# Nanobody variants against a HigB family toxin

The target was a type II toxin-antitoxin system HigB family toxin from the Cyanobacteriota/Melainabacteria group.

Target sequence: MEIINETELHSFAKKHSNARKALANWFDITSAAAWKSFAEVRETFRSADYVKQQVVFDIGGNNIRLISSIDCAAQRVYVLEVMTHADYDRWKA

Starting nanobody, numbered sequentially along the chain: QVQLVESGGGLVQAGGSLTLSCVASGRTFDILAMGWFRQAPGKEREFVAAIRLPSGITNYADSVKGRFTISRDDAKNTVYLQMNSLKPEETAVYYCAALTEIGSATKLEYYDYWGQGTQVTVSS

Backbone model:
């Protein structure tokens, strides 16, 4: 997959240095993937969720949420926001 | 803040093998990937191989797949490139590089630290 708007990853990692390696790991796995559907996304990331027509990843098990839009036909993943679990609860609500 | 020193280059006959080493020092905790690039005379620097840290995912240029292997020794902060079945067209200066920002490990523009390079010459 081609990852678009990776600057969101850089910004969050600068503010949350303990998230840097977990976000890098997500980037690496996603870059190597060739997902054709959300089912394949869930095969790669079992905790991935489909919310508000977007794909939400649970990263690092340390309360990071990555909100994305995935275009399987174009093989692109758009990073929309990266936030803490607490901020995600407010976003979801 | 990251220094990279390559070694292991030299002269080898076609079909031969060579192992390159790259030792990282300084702020090595910040490294997210290490890669090998090469530049032949009169050509642009091109991607050869990379290994991502901490995942261990490897990437190879199509021209070297099945012949080259990248590996790491975390205790020594060292990355190795095993080059087998070498061809004369692989004669180049080989550069070690480190990526410290999140980005593609196969693209030269994402690497922010570079070694001095080591010459590899493959004779026919």
């Amino acid at each position: 997959m081609e990852i678009i708007n990776e600057t969101e990853l850089h910004s969050f990692a600068k503010k949350h240095s303990n998230a840097r390696k977990a976000l890098a790991n997500w980037f690496d796995i996603t870059s190597a993937a060739a997902w054709k559907s959300f089912a394949e996304v869930r095969e790669t990331f079992r905790s991935a969720d489909y919310v508000k027509q977007q794909v939400v990843f649970d990263i690092g098990g340390n309360n990071i949420r990555l909100i994305s839009s995935i275009d399987c036909a174009a093989q692109r993943v758009y990073v929309l926001e990266v936030m803490t679990h607490a901020d995600y609860d407010r976003w979801k609500a | 803040q990251v220094q990279l020193v390559e070694s292991g280059g030299g002269l080898v006959q076609a079909g031969g093998s060579l192992t390159l080493s790259c030792v990282a020092s300084g702020r090595t905790f910040d490294i997210l990937a290490m890669g090998w690039f090469r530049q032949a005379p009169g050509k642009e620097r091109e991607f050869v191989a990379a290994i991502r840290l901490p995942s261990g995912i490897t990437n190879y240029a199509d021209s070297v797949k099945g012949r080259f292997t990248i590996s790491r020794d975390d205790a020594k902060n060292t990355v190795y490139l095993q080059m087998n079945s070498l061809k004369p067209e692989e004669t180049a200066v080989y550069y070690c590089a480190a990526l410290t920002e999140i980005g593609s490990a196969t693209k030269l523009e994402y690497y922010d630290y570079w070694g001095q390079g080591t010459q590899v010459t493959v004779s026919s």

All structures and changes in binding were predicted by computation, and none was measured.

## I31P and R52N

In the binder, CDR1's Ile31 grazed target Lys21, while CDR2's Arg52 packed against target Asp28 and formed a salt bridge with it. Versus the starting design, this variant was predicted to be a much stronger binder, and both changes were kept. Pro31 brushed target Arg20, Asn52 still packed against Asp28, and binder Asp30 gained a salt bridge to Lys21. Proline may have steadied CDR1, or the shorter asparagine may have fitted better, but their contributions could not be separated.

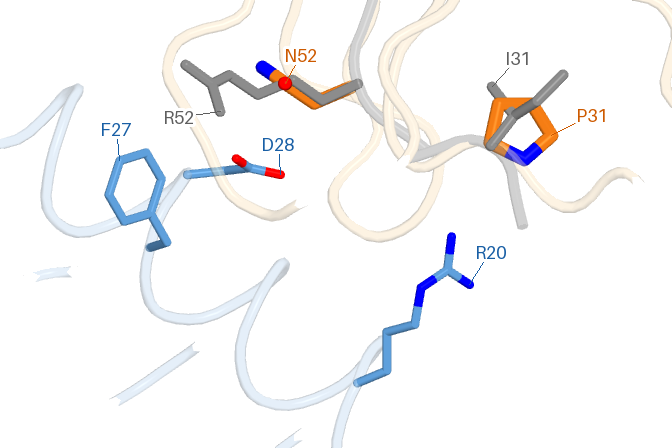
R52N and I31P near target Arg20, Phe27 and Asp28, with old side chains in gray, new ones in orange and target residues in blue. Each close-up shows one of several predicted models, with close polar atoms joined by dashes; a bond that most other predictions lack is treated as absent in the text.

## Y110L

Binder Tyr110, in CDR3, packed against target Glu6 and hydrogen-bonded to it. Benchmarked against the best design so far, the Y110L variant ranked higher for predicted binding and was carried forward. Leu110 made no lasting contact with the target. The contacts did not explain the gain, though the bond to Glu6 appeared dispensable.

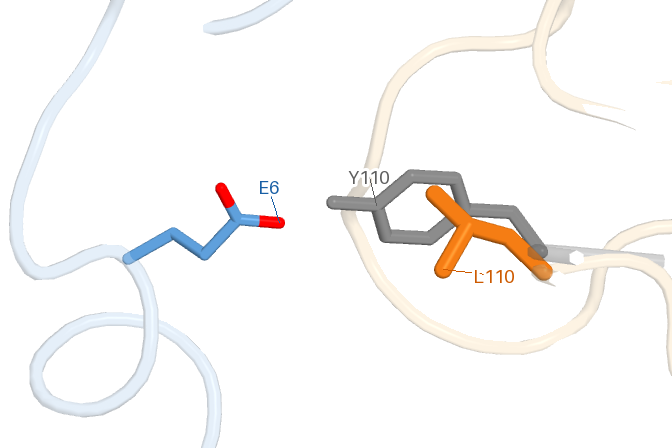
Y110L beside target Glu6.

## D30Q and I102Y

Binder Asp30 made a backbone hydrogen bond to target Arg20 and salt bridges to Arg20 and Lys21. Ile102, in CDR3, nestled against target Leu9, Leu23, Ala24 and Phe27, with a backbone hydrogen bond to His10. After these changes, the binder was predicted to hold the target far more loosely than the best design so far.

Gln30 kept only the backbone bond. Tyr102 packed against the same patch and His10, but traded its backbone bond for a hydrogen bond to the backbone of Arg20. Elsewhere, binder Pro54 gained packing on Ala24, and binder Glu101 a hydrogen bond to His10. A large, polar-tipped ring may have suited this hydrophobic patch poorly, although it was not tested alone.

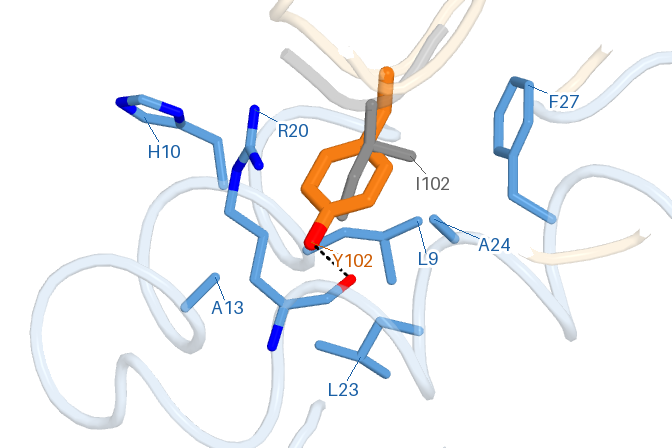
I102Y among target Leu9, His10, Arg20, Leu23, Ala24 and Phe27.

## N52K and S55Y

Asn52 and Ser55 of the binder's CDR2 both rested against target Asp28, and Ser55 also hydrogen-bonded to it. Versus the best design so far, this variant was probably a much weaker binder. It could not be placed reliably on the target, so its contacts were unknown. Two larger side chains may have crowded Asp28.

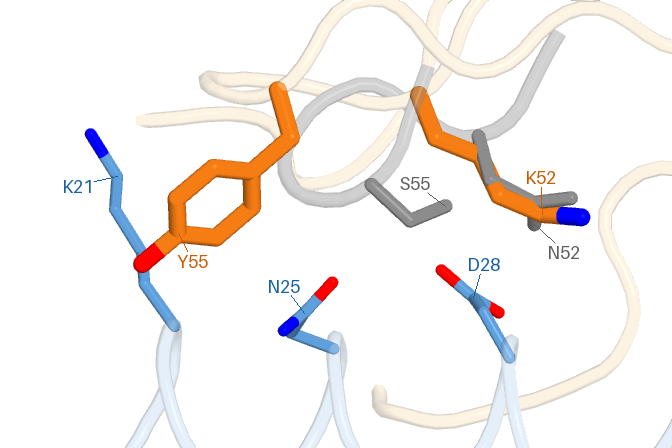
S55Y and N52K near target Lys21, Asn25 and Asp28.

## L32P and I57R

Binder Leu32, in CDR1, lay against target Arg20 and Ala24, and Ile57, in CDR2, against target Asp28 and Ile29. Benchmarked against the best design so far, the variant ranked far lower for predicted binding. No dependable binding arrangement emerged. Proline could have distorted CDR1, and arginine put a charge where a nonpolar side chain had packed. Either might have been responsible.

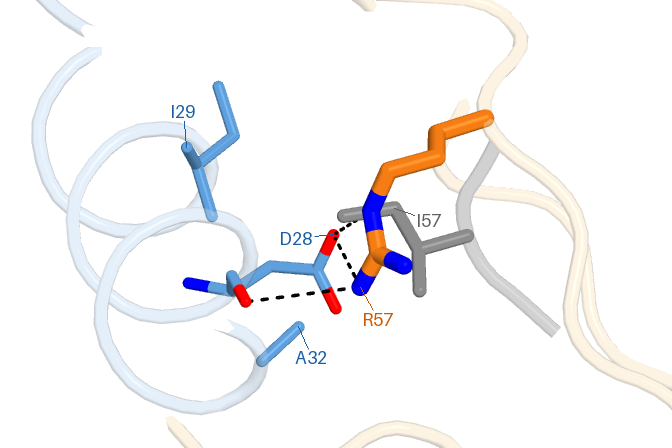
I57R near target Asp28, Ile29 and Ala32.

## I57Q

This change replaced only binder Ile57, which packed against target Asp28 and Ile29. After I57Q, the binder was expected to hold on more loosely than the best design so far. Gln57 merely skimmed Asp28, Ile29 and target Ala32. Its polar amide was probably a poorer partner for Ile29 than a branched hydrocarbon.

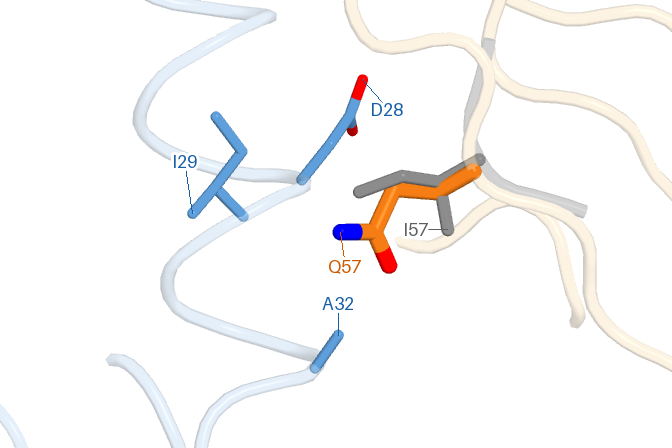
I57Q beside target Asp28, Ile29 and Ala32.

## D30W and T100Q

Binder Asp30 and CDR3's Thr100 each made a backbone hydrogen bond to target Arg20, and Asp30 also paired with the charges of Arg20 and Lys21. Versus the best design so far, this variant was predicted to be the weaker binder. Both backbone bonds survived and Gln100 added a hydrogen bond to Arg20, but Trp30 could form no salt bridges. Extra bulk around Arg20, from either change, may have outweighed the new bond.

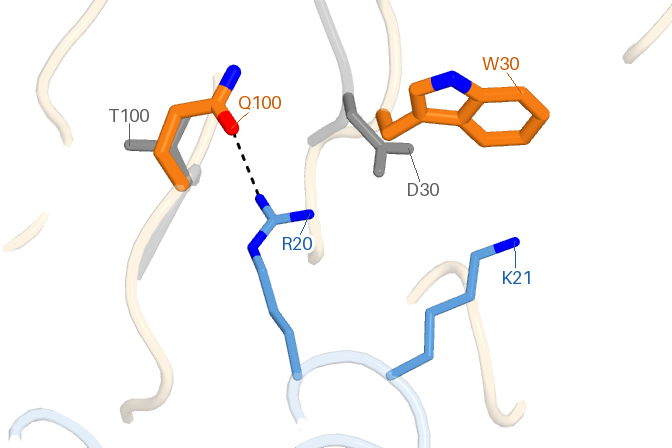
D30W and T100Q near target Arg20 and Lys21.

## N52K and I57W

In the binder's CDR2, Asn52 contacted target Asp28, and Ile57 contacted both Asp28 and Ile29. Benchmarked against the best design so far, the variant ranked much lower for computed binding. Lys52 added a salt bridge to Asp28, and Trp57 kept the isoleucine's partners. However, binder Pro54 lost its packing on target Asn25, and binder Ser55 its packing on Asp28, suggesting that the larger residues had displaced the loop.

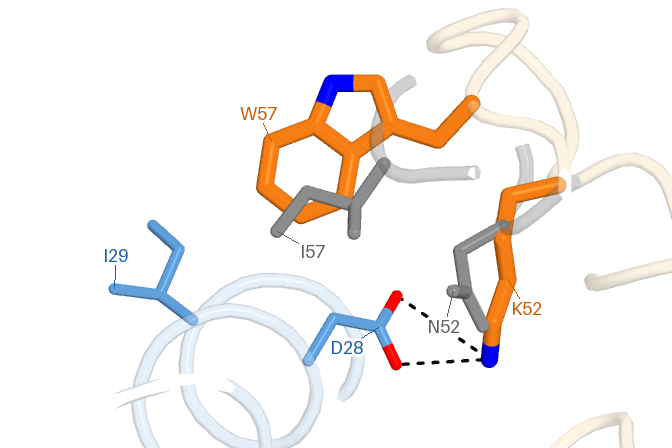
I57W and N52K beside target Asp28 and Ile29.

## L32F and G103V

Binder Leu32 packed against target Arg20 and Ala24, while CDR3's Gly103 lightly touched target Glu6 and Phe27. With both changes, the modelled hold on the target was far looser than that of the best design so far. The complex was too uncertain to assign contacts. Phenylalanine may have been too large, or valine may have blocked a backbone shape that glycine allowed.

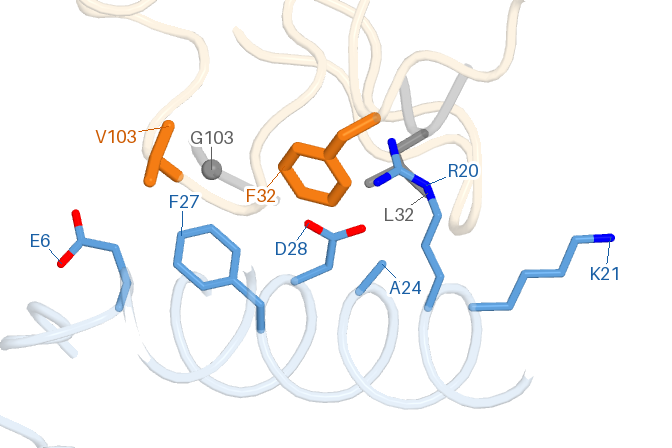
L32F and G103V with target Glu6, Arg20, Ala24 and Phe27.

## N52R and E101P

These changes restored the original arginine in place of binder Asn52, which lay against target Asp28, and replaced CDR3's Glu101, which grazed target His10. Versus the best design so far, the variant was probably a far weaker binder.

Arg52 formed a salt bridge to Asp28 and packed against both it and Phe27, while Pro101 still grazed His10. Binder Pro54 lost its packing on target Asn25, and binder Ile57 its packing on target Ile29. As with lysine, a long side chain at 52 may have unsettled CDR2, though the proline could also have contributed.

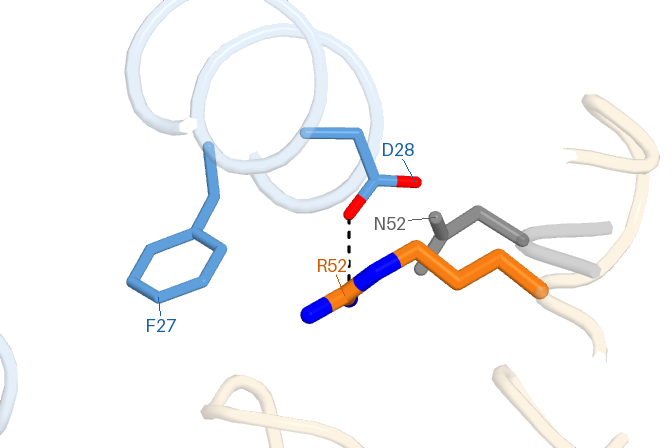
N52R beside target Phe27 and Asp28.

## D30E and I57L

Binder Asp30 formed salt bridges with target Arg20 and Lys21, and Ile57 packed against target Asp28 and Ile29. Benchmarked against the best design so far, this variant ranked about equally for predicted binding and was not adopted. Glu30 kept the backbone bond and salt bridge to Arg20 but not the bridge to Lys21. Leu57 retained the isoleucine's partners. Preserving the chemistry at both positions probably left the fit largely intact.

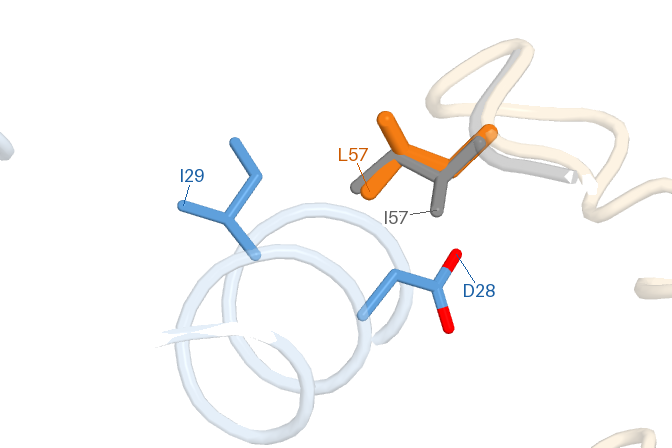
I57L beside target Asp28 and Ile29.

## P54Y

Pro54, in the binder's CDR2, rested on target Asn25. After P54Y, the binder was predicted to grip the target less tightly than the best design so far. Tyr54 packed against target Lys21 and hydrogen-bonded to it, but no longer lay on Asn25. The new contacts apparently did not make up for proline's compact fit or its restraint of the loop.

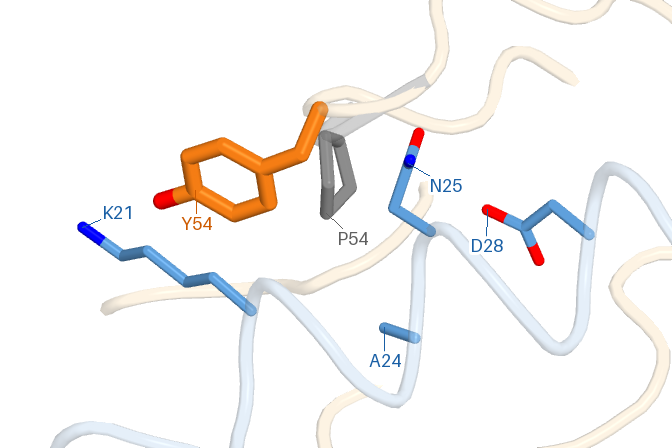
P54Y near target Lys21, Ala24, Asn25 and Asp28.

## F29S and S104R

Binder Phe29, in CDR1, had no persistent target contact at this stage, and Ser104, in CDR3, only brushed target Phe27. Versus the best design so far, this variant was predicted to be the stronger binder, and both changes were carried forward.

Arg104 packed against Phe27 and hydrogen-bonded to the backbone of target Met1. Ser29 lightly touched target Arg20, while binder Asp30 lost its salt bridge to that residue. Arginine's reach and hydrogen-bonding tip offered a plausible explanation, although the serine may have shared in the gain.

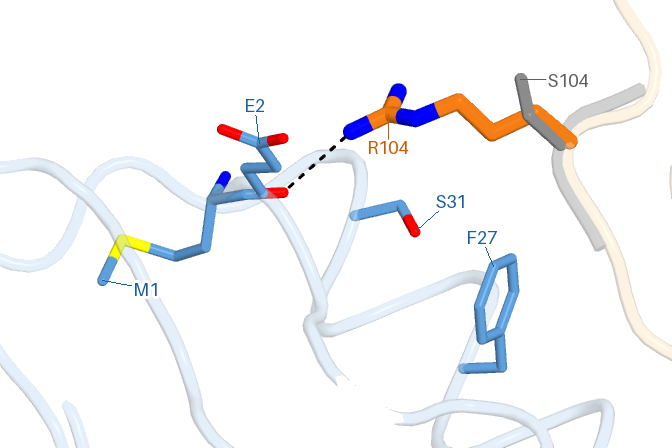
S104R near target Met1, Glu2, Phe27 and Ser31.

## L32F and E101T

Binder Leu32 sat against target Arg20 and Ala24, and Glu101 made glancing contact with target His10. Benchmarked against the best design so far, the variant ranked far lower for modelled binding. Its position on the target was unresolved. The same had happened with the earlier L32F pairing, which cast suspicion on the phenylalanine without clearing the threonine.

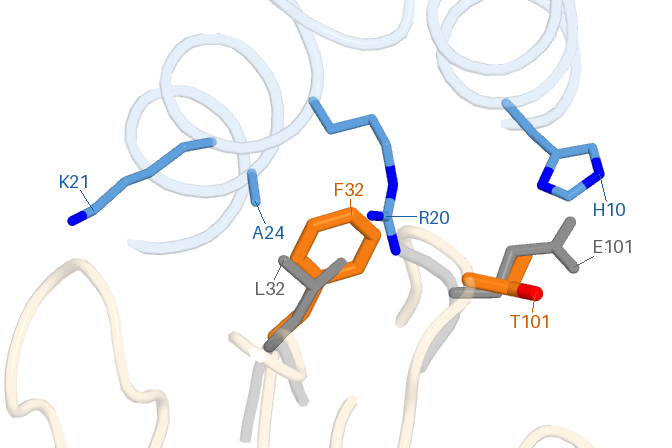
L32F and E101T near target His10, Arg20, Lys21 and Ala24.

## S29A and P54F

Binder Ser29 grazed target Arg20, and Pro54 now packed against both Lys21 and Asn25 of the target. After these changes, the predicted hold was looser than that of the best design so far. Ala29 had no stable contact, and Phe54 kept Lys21 but lost Asn25, while binder Ile57 gained packing on target Ala32. The resemblance to P54Y suggested that an aromatic ring fitted position 54 poorly, though S29A may also have mattered.

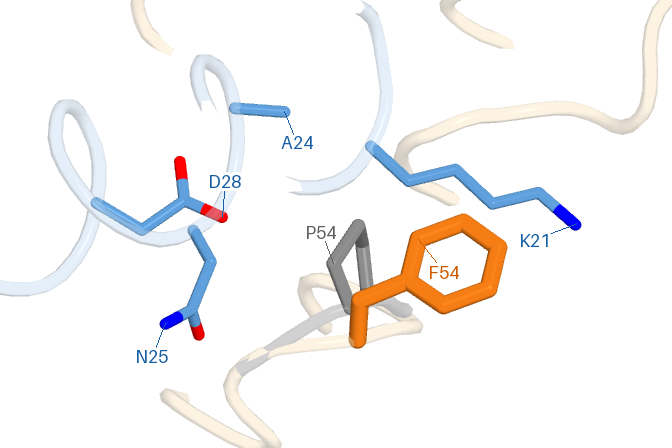
P54F near target Lys21, Ala24, Asn25 and Asp28.

## D30A and L32D

Binder Asp30 had a backbone bond to target Arg20 and a salt bridge to Lys21, and Leu32 packed against Arg20 and Ala24. Versus the best design so far, this variant was probably a much weaker binder. Ala30 only skimmed Arg20, without the backbone bond. Asp32 formed a salt bridge to Arg20 but gave up the leucine's packing. The charge pair seemed a poor exchange for the lost nonpolar contact and backbone bond.

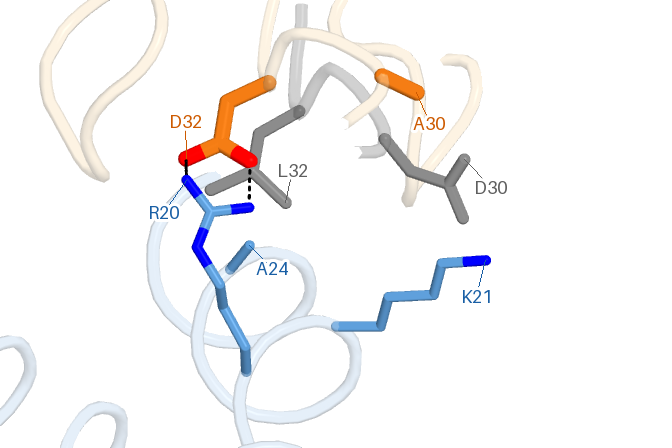
L32D and D30A near target Arg20, Lys21 and Ala24.

## L32Y

This change was confined to binder Leu32, which lay against target Arg20 and Ala24. Benchmarked against the best design so far, the L32Y variant ranked much lower for predicted binding. No trustworthy placement on the target was found. Here an aromatic substitution alone was enough, consistent with a snug site that accepted leucine but lacked room for tyrosine or phenylalanine.

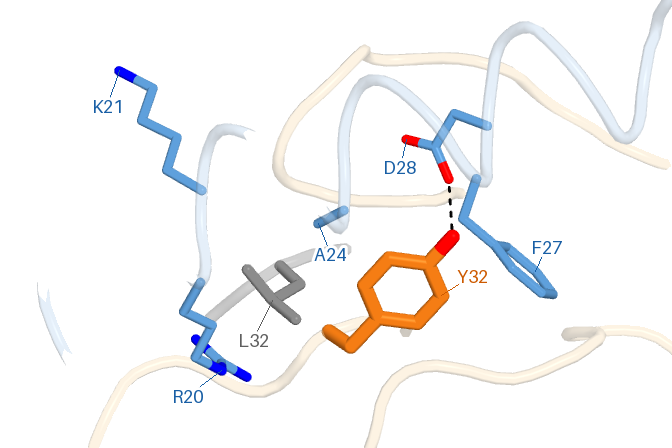
L32Y near target Arg20, Lys21, Ala24, Phe27 and Asp28.

## D30Y and R104K

Binder Asp30 engaged target Arg20 through its backbone and Lys21 through its charge, while Arg104 packed on target Phe27 and bonded to the backbone of Met1. After both changes, the binder was expected to hold on more loosely than the best design so far. Tyr30 kept only the backbone bond, and Lys104 only the packing. Lysine may have lacked the reach or geometry to bond with Met1, though the bulk of Tyr30 could also have been costly.

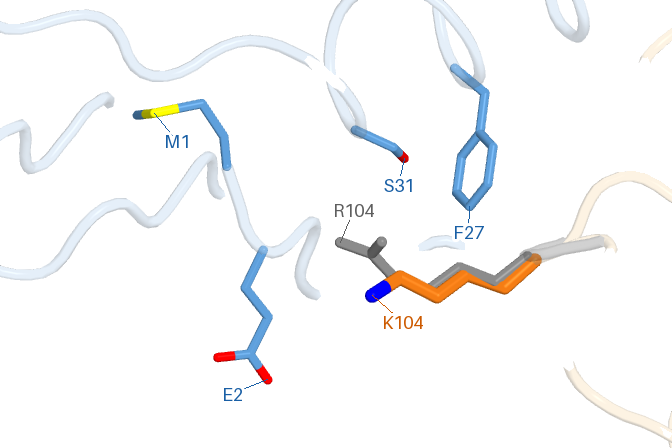
R104K near target Met1, Glu2, Phe27 and Ser31.

## D30S

This change removed the charge of binder Asp30, which formed a salt bridge to target Lys21 and a backbone hydrogen bond to Arg20. Versus the best design so far, the D30S variant was predicted to be about as good a binder, and Asp30 was retained. Ser30 kept the backbone bond without the salt bridge. The charge therefore seemed to add little, and earlier losses involving position 30 more likely reflected the particular replacement or the accompanying change.

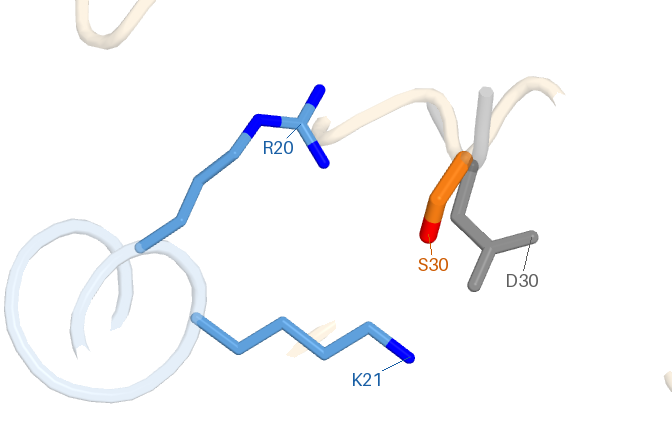
D30S beside target Arg20 and Lys21.

## The final design and what the target favored

The best design overall carried F29S, I31P, R52N, S104R and Y110L. It was predicted to bind far better than the starting nanobody, with a confidently modelled interface.

Final sequence: QVQLVESGGGLVQAGGSLTLSCVASGRTSDPLAMGWFRQAPGKEREFVAAINLPSGITNYADSVKGRFTISRDDAKNTVYLQMNSLKPEETAVYYCAALTEIGRATKLELYDYWGQGTQVTVSS

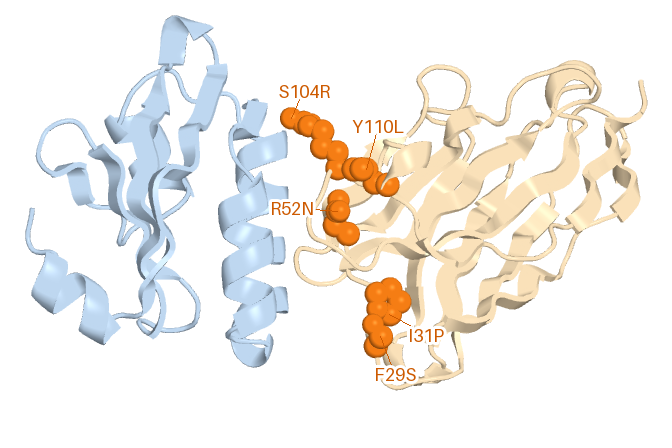
The final complex, with the target in pale blue, the binder in pale orange and side chains that differ from the start as orange spheres.

The predictions favored aliphatic side chains on the target's helical surface: binder Leu32 against Arg20 and Ala24, Ile102 against Leu9, Leu23, Ala24 and Phe27, and isoleucine or perhaps leucine at 57 against Asp28 and Ile29. In the binder's CDR2, they favored compact residues, with Asn52 and Ser55 at target Asp28 and Pro54 on target Lys21 and Asn25. Binder Arg104 suited the site beside target Phe27 and Met1. The preferences at 52, 55, 102 and 104 rested on paired changes and were less certain.

Backbone hydrogen bonds from binder positions 30 and 100 to target Arg20, and from 102 to His10, completed the interface. Aspartate or serine served about equally at 30, and position 110 needed no target contact.

The predictions argued against aromatic rings at binder positions 32 and 54, a polar side chain at 57 and, more tentatively, bulk at 102 or long basic residues at 52. New salt bridges that came at the cost of existing packing consistently accompanied weaker predicted binding.